Side-chain choices for a nanobody against a Chloroflexota protein

The target is a tetrapyrrole biosynthesis glutamyl-tRNA reductase dimerisation domain-containing protein from unclassified Chloroflexota, and the sequence shown may be one domain of it. The site is mostly helical, with some loop residues, and mixes hydrophobic side chains with charged ones.

Target sequence: MLSEAIEEIHRGYQMAEDRRQAELRRRAGVRQLDSFLLQVENLIEGRHAAIPESLMDEIMRFVRPVSRKLHRVLSRNVTRDPVRVLDVLFDAQELLRARQPRLAA

Starting binder, a nanobody (VHH) of 119 residues: QLQLVESGGGLVQPGGSLRLSCEASGSSISTYSMAWYRQAPGKQRELVAWIDPNLNTRYADSVKGRFTISRDNAKNTVYLQMNSLRPEDTAIYYCAAFDFKSEDKERHWGKGTPVTVSS

Computed backbone of the complex, before any changes:
Amino acid sequence: MLSEAIEEIHRGYQMAEDRRQAELRRRAGVRQLDSFLLQVENLIEGRHAAIPESLMDEIMRFVRPVSRKLHRVLSRNVTRDPVRVLDVLFDAQELLRARQPRLAA
Amino acid sequence: QLQLVESGGGLVQPGGSLRLSCEASGSSISTYSMAWYRQAPGKQRELVAWIDPNLNTRYADSVKGRFTISRDNAKNTVYLQMNSLRPEDTAIYYCAAFDFKSEDKERHWGKGTPVTVSS
Repeated sequence: MLSEAIEEIHRGYQMAEDRRQAELRRRAGVRQLDSFLLQVENLIEGRHAAIPESLMDEIMRFVRPVSRKLHRVLSRNVTRDPVRVLDVLFDAQELLRARQPRLAA
Repeated sequence: QLQLVESGGGLVQPGGSLRLSCEASGSSISTYSMAWYRQAPGKQRELVAWIDPNLNTRYADSVKGRFTISRDNAKNTVYLQMNSLRPEDTAIYYCAAFDFKSEDKERHWGKGTPVTVSS
């Protein structure tokens, strides 16, 4: 009885902390993704033909835990085309926001 | 809120041409990058053409030389001229918009316009 009650309180506390940490990680991910979006947009405005390798590596490391499918799309983009990378970043953004915008009903 | 409505899709024979239009309302598109995407049944949505506010353009390799994206900010409209159409161009075509200066940085989507290229 007492031991069971203590265990239930401990589980509840751990579940709440796990949820808090998950939300903090999600918010940090959204901020990092916004930074990538801005950097890629600046490259498009500057008429760069390709994402620099170092930035592409950062983006791929970021995207891998978000979606293995999107990471695979990036790994197949041998030209590192900024517009293609931008499209992947938008898809990753939708996954991180927990709720995707609906297209017309 | 920005709303996008595509038109101009239809049935066309191989080798034919179509011109798609995407009319925007609710906001000016002058600061938006605009794009056309397409999605065939059972396939992933793919970027077809992209145009930014400074008129820089990009195209998928599969459509280069055949498709042309353009914009008319005065009419709040984006176009896709599709020439030399092939059966593999059959898809629902979607207009999309993004404003990099927007706090949300969300893509806005139209409802799509179907294009069928049938031999």

Every structure and binding effect described here is a computed prediction, and nothing has been measured. Residues are numbered sequentially along each chain, not by an antibody scheme. Each candidate is made from the current lead, the best design so far, and compared with it. The first lead is the starting design, which cannot be placed reliably on the target.

Is F98I, in the binder's CDR3 loop, predicted to impair binding?

Result: Yes, predicted binding is impaired. Isoleucine keeps the position hydrophobic but replaces a flat ring with a smaller, branched side chain. Neither version has a dependable pose, so contacts cannot explain the loss.

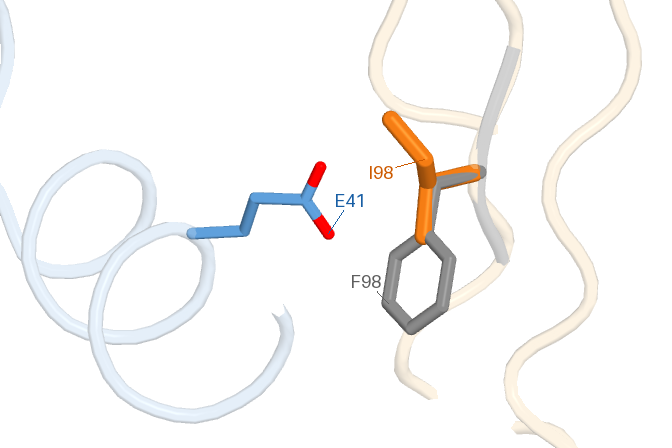
Close-up of F98I with target E41, showing the old side chain in gray, the new one in orange and the target in blue. These views use one predicted model apiece and draw its polar contacts as dashes; some don't hold up in repeat predictions, and the text doesn't count them.

Compared with the current lead, does R107V in CDR3 improve predicted binding?

Result: No, modelled binding declines. A long, positive side chain becomes short and nonpolar, but the binder's placement stays uncertain and no particular lost contact can be blamed.

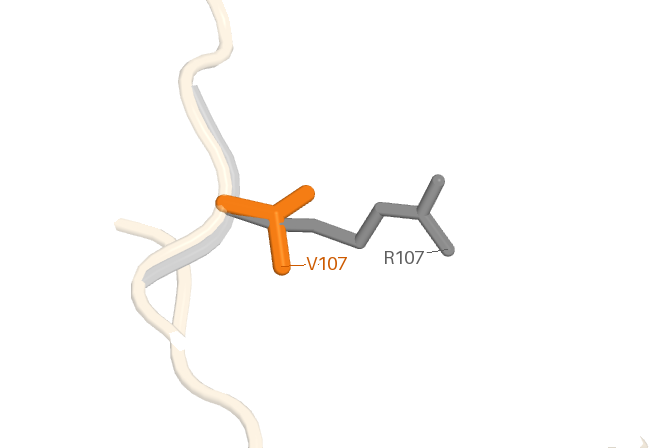
Close-up of R107V, with no target residue near enough to draw.

Might W50P, in CDR2, make this a weaker binder in the predictions?

Result: Yes, it is predicted to be weaker. Proline removes a large aromatic surface and a backbone NH, and it restricts backbone shape. That could disturb the nanobody's fold, though there is no trustworthy complex to check against.

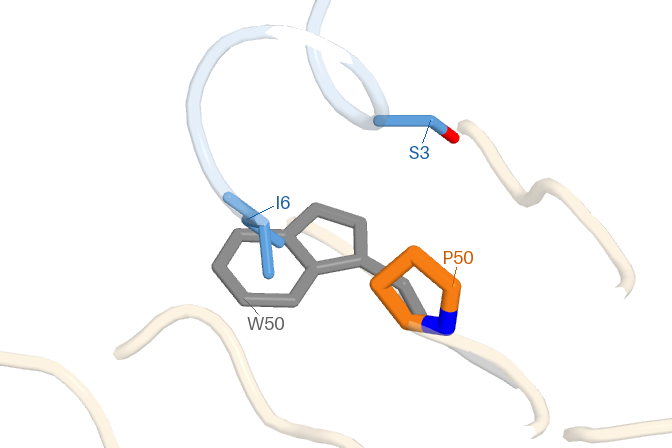
Close-up of W50P with target S3 and I6.

Is R107I expected to impair binding to the target?

Result: Yes, computed binding suffers. The pose is again unresolved. Isoleucine and valine both fare worse than arginine at this CDR3 position, which suggests that a branched hydrocarbon cannot stand in for its charge or reach.

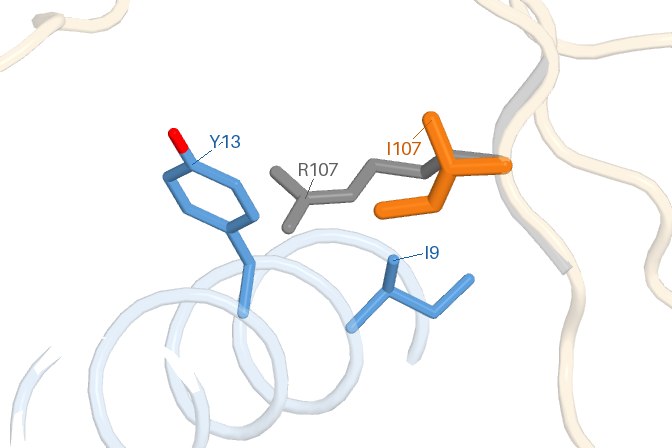
Close-up of R107I with target I9 and Y13.

Against the current lead, does pairing R58D in CDR2 with E106S in CDR3 improve modelled binding?

Result: No, predicted binding falls. One mutation reverses a positive charge and the other removes a negative one. They arrive together and without a reliable pose, so the loss cannot be assigned to either.

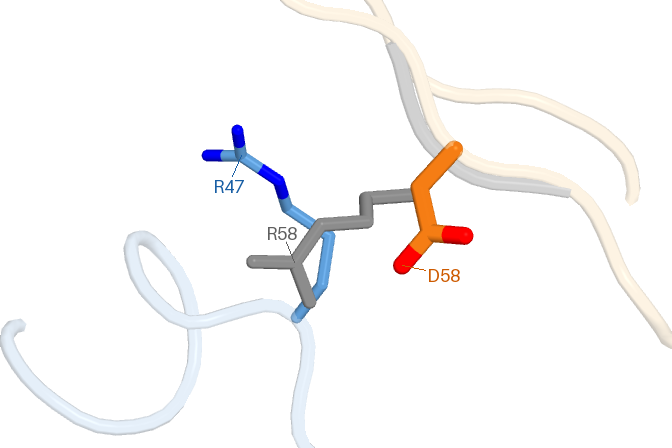
Close-up of R58D with target R47.

Would F98V make the nanobody a weaker predicted binder?

Result: Yes, it is modelled as weaker. Like isoleucine, valine is smaller than phenylalanine and branches close to the backbone. This CDR3 position may prefer a ring, although the docking is too uncertain to show why.

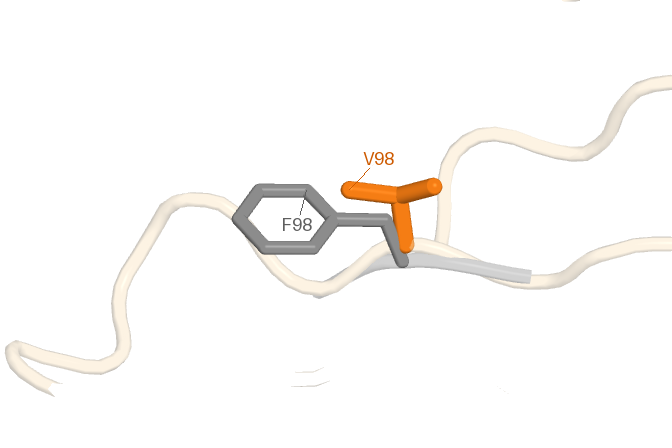
Close-up of F98V, with no target residue within drawing range.

Does F100N, in CDR3, impair computed binding?

Result: Yes, binding is predicted to worsen. A small polar amide replaces a hydrophobic ring. Lost nonpolar surface is a possible cause, but no settled pose supports it. The starting design remains the current lead.

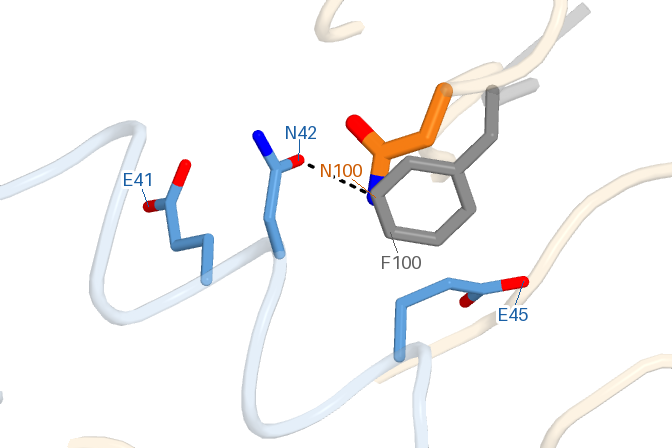
Close-up of F100N with target E41, N42 and E45.

Set beside the current lead, does R58W in CDR2 have improved predicted binding?

Result: Yes, predicted binding improves greatly. Where the arginine version has no clear placement, this candidate docks confidently. Binder W58 hydrogen-bonds to target D81 and rests against D81, V83 and R84. Tryptophan offers both a broad face for packing and a ring NH that can donate a hydrogen bond, which plausibly suits this mixed patch. Removing a positive charge near target R84 may also help. R58W is carried forward.

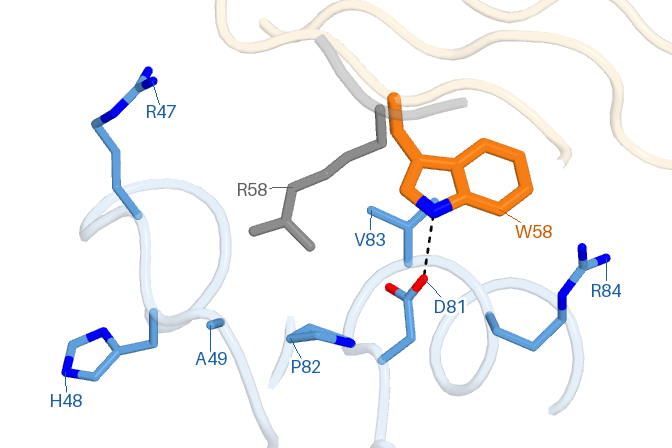
Close-up of R58W with target residues including R47, D81, V83 and R84.

Could R107P make this a weaker binder in the model?

Result: Yes, it is predicted to be far weaker. In the current lead, binder R107 forms salt bridges with target D87, D91 and E94 and lies against F90. With proline, the binder no longer has a dependable pose. Proline cannot pair with that acidic cluster and may also bend CDR3. Loss of the positive charge would fit the valine and isoleucine results as well.

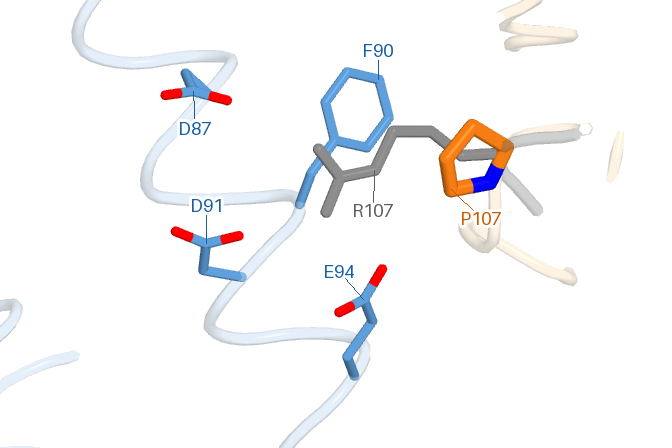
Close-up of R107P with target D87, F90, D91 and E94.

Is E106D, in CDR3, predicted to impair binding?

Result: No, modelled binding stays about the same. Binder E106 only grazes target Q93 and R97, whereas the shorter aspartate forms a salt bridge with R97. Elsewhere, binder R45 gains a salt bridge with target D91. These pairings bring no clear benefit, perhaps because charged groups give up favorable contact with water to form them. The mutation is not kept.

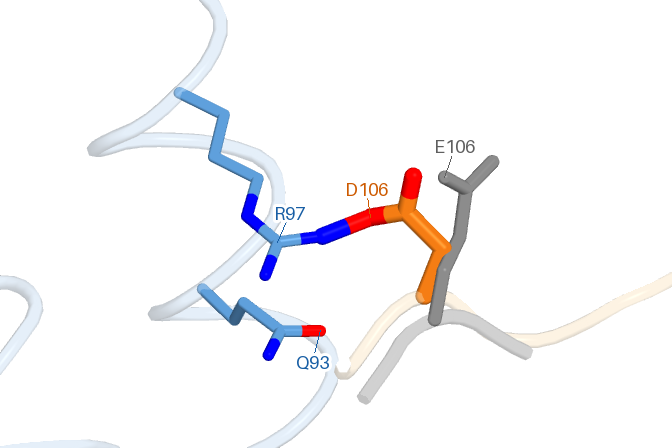
Close-up of E106D with target Q93 and R97.

Relative to the current lead, do K105N and E106R together, both in CDR3, improve computed binding?

Result: Yes, binding is predicted to improve. Binder K105 leans on target D34 and has a backbone hydrogen bond to Q93. N105 keeps that backbone bond and adds hydrogen bonds to target D34 and R97, as an amide can both donate and accept. At binder position 106, glutamate brushes target Q93 and R97, while arginine just skims Q93. The contacts change more at 105, but neither mutation is tested alone, so the credit belongs to the pair. Both join R58W in the current lead.

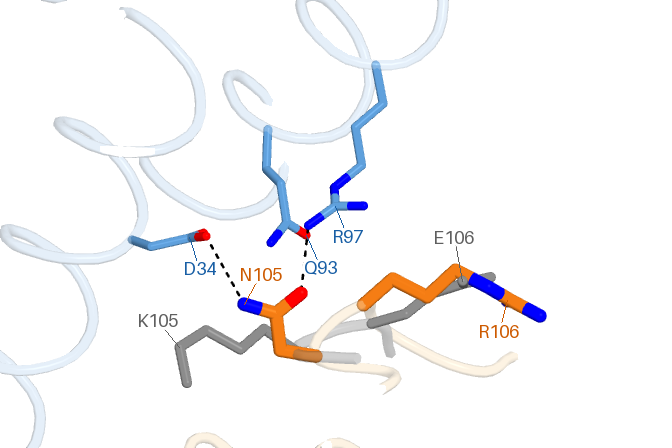
Close-up of K105N and E106R with target D34, Q93 and R97.

Might F100L make the nanobody a weaker predicted binder?

Result: Not weaker; it is modelled as stronger, in fact. Binder F100 sits against target L37, E41, L86 and F90. Leucine keeps L37, E41 and F90 and trades L86 for L38. It stays hydrophobic, unlike the asparagine tried earlier, and its shape may fit between these helices better than a rigid ring does. F100L is added to the current lead.

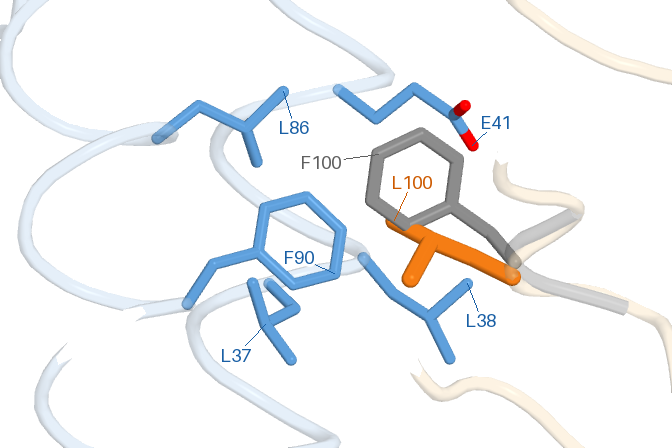
Close-up of F100L with target L37, L38, E41, L86 and F90.

Is W58F expected to impair binding?

Result: Yes, predicted binding is impaired. Binder W58 hydrogen-bonds to target D81 and packs against V83 and R84, while phenylalanine, with no ring NH, contacts I44 instead. Elsewhere, binder N56 loses its hydrogen bond to target R47, and binder D52 comes close to the likewise negative target E45. An aromatic ring alone seems insufficient to hold CDR2 in place, and W58 stays.

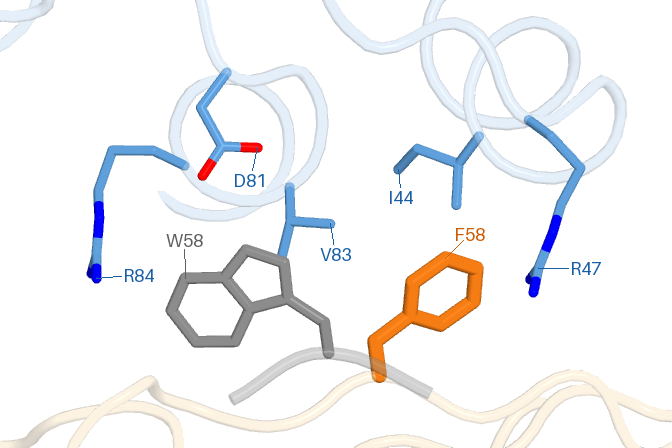
Close-up of W58F with target I44, R47, D81, V83 and R84.

Compared with the current lead, is the W58K version predicted to bind better?

Result: No, computed binding declines. Lysine still touches target V83 but loses the hydrogen bond to D81 and the packing on R84. A salt bridge gained between binder R45 and target D91 apparently does not make up for this. Lysine resembles the original arginine, and a flexible positive chain seems a poor substitute for tryptophan here.

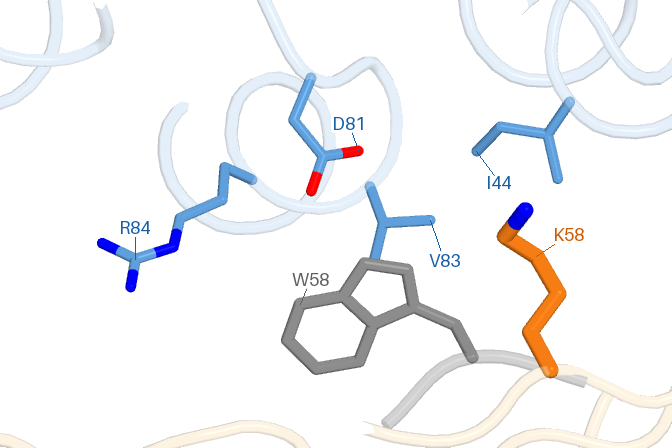
Close-up of W58K with target I44, D81, V83 and R84.

Would N56D, in CDR2, make this a weaker binder in the predictions?

Result: Yes, it is modelled as much weaker. Binder N56 hydrogen-bonds to target R47, and the aspartate version cannot be placed with confidence. An acid might be expected to pair well with arginine, so that contact does not explain the result. Repulsion from nearby acids, such as target E45, is one possibility. N56 is retained.

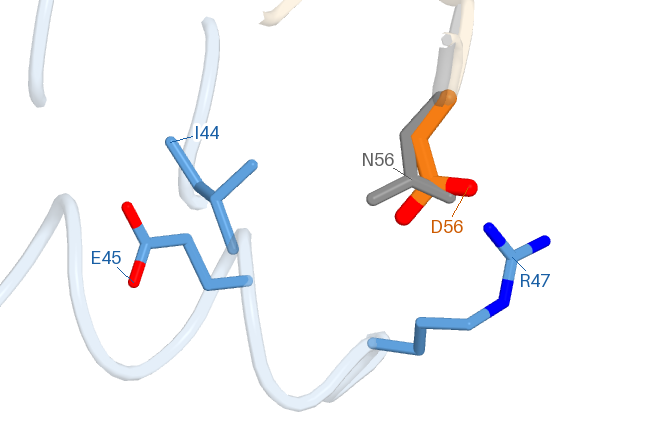
Close-up of N56D with target I44, E45 and R47.

Does L100W impair modelled binding to the target?

Result: Yes, predicted binding drops. Tryptophan keeps leucine's contacts with target L38 and E41 but loses L37 and F90, and binder N105 loses its hydrogen bond to target R97. The double ring is probably too bulky to settle where leucine and phenylalanine do. The current lead keeps L100.

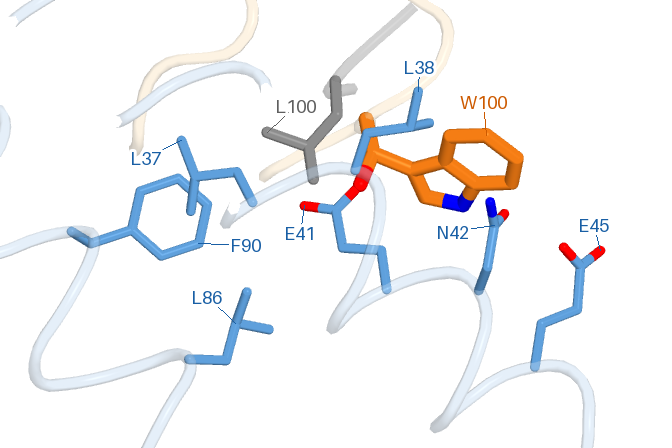
Close-up of L100W with target residues including L37, L38, E41 and F90.

Against the current lead, does W50L in CDR2 improve predicted binding?

Result: No, computed binding is on a par. Binder W50 rests on target I44, while leucine rests on V83. One hydrophobic contact appears to replace another, without the backbone constraint of proline. The mutation is not carried forward.

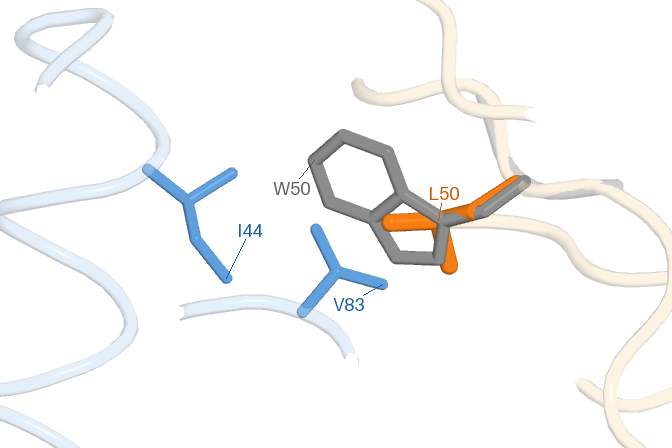
Close-up of W50L with target I44 and V83.

The best design in this ranked series carries R58W, F100L, K105N and E106R. It has a confidently modelled interface and is predicted to bind far better than the start.

Final binder sequence: QLQLVESGGGLVQPGGSLRLSCEASGSSISTYSMAWYRQAPGKQRELVAWIDPNLNTWYADSVKGRFTISRDNAKNTVYLQMNSLRPEDTAIYYCAAFDLKSEDNRRHWGKGTPVTVSS

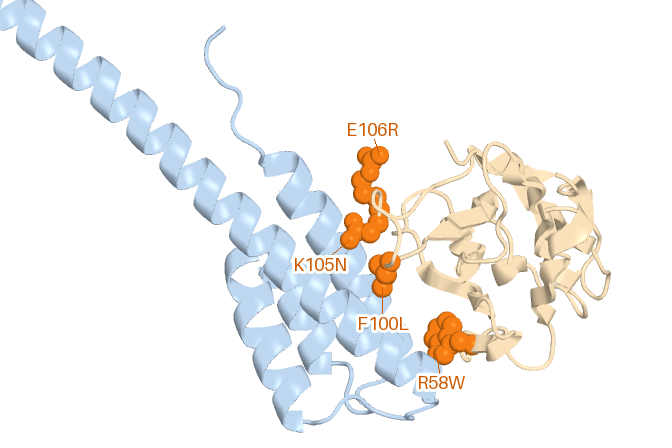
The whole final complex, with the target in pale blue, the binder in pale orange and the side chains that differ from the start as orange spheres.

In the binder's CDR2, the predictions favor tryptophan at 58, which combines a hydrogen bond to target D81 with packing on V83 and R84. They also favor a neutral asparagine at 56, facing target R47. Binder position 50 is more tolerant and accepts either tryptophan or leucine. In the binder's framework, Y37 hydrogen-bonds to target D87, and both Y37 and L47 pack against it, though neither is varied here.

In CDR3, the predictions favor arginine at 107 to meet the target's acidic D87, D91 and E94. The target's hydrophobic surface is covered by binder F98, on L86 and F90, and by a medium-sized leucine at 100, on L37, L38 and F90. Binder N105 and R106 are favored as a pair: in the final model, N105 hydrogen-bonds to target D34, Q93 and R97, while R106 lies against R97.

On the binder, the predictions argue against proline at 50 or 107, aspartate at 56, arginine, lysine or phenylalanine at 58, and tryptophan at 100. Valine or isoleucine at 98 or 107 and asparagine at 100 also fare poorly, though they are tried only in a design with an uncertain pose. Added salt bridges alone do not ensure a gain. Overall, the predictions favor hydrophobic side chains sized to the helical surface, well-placed hydrogen bonds around them, and an arginine at the acidic cluster.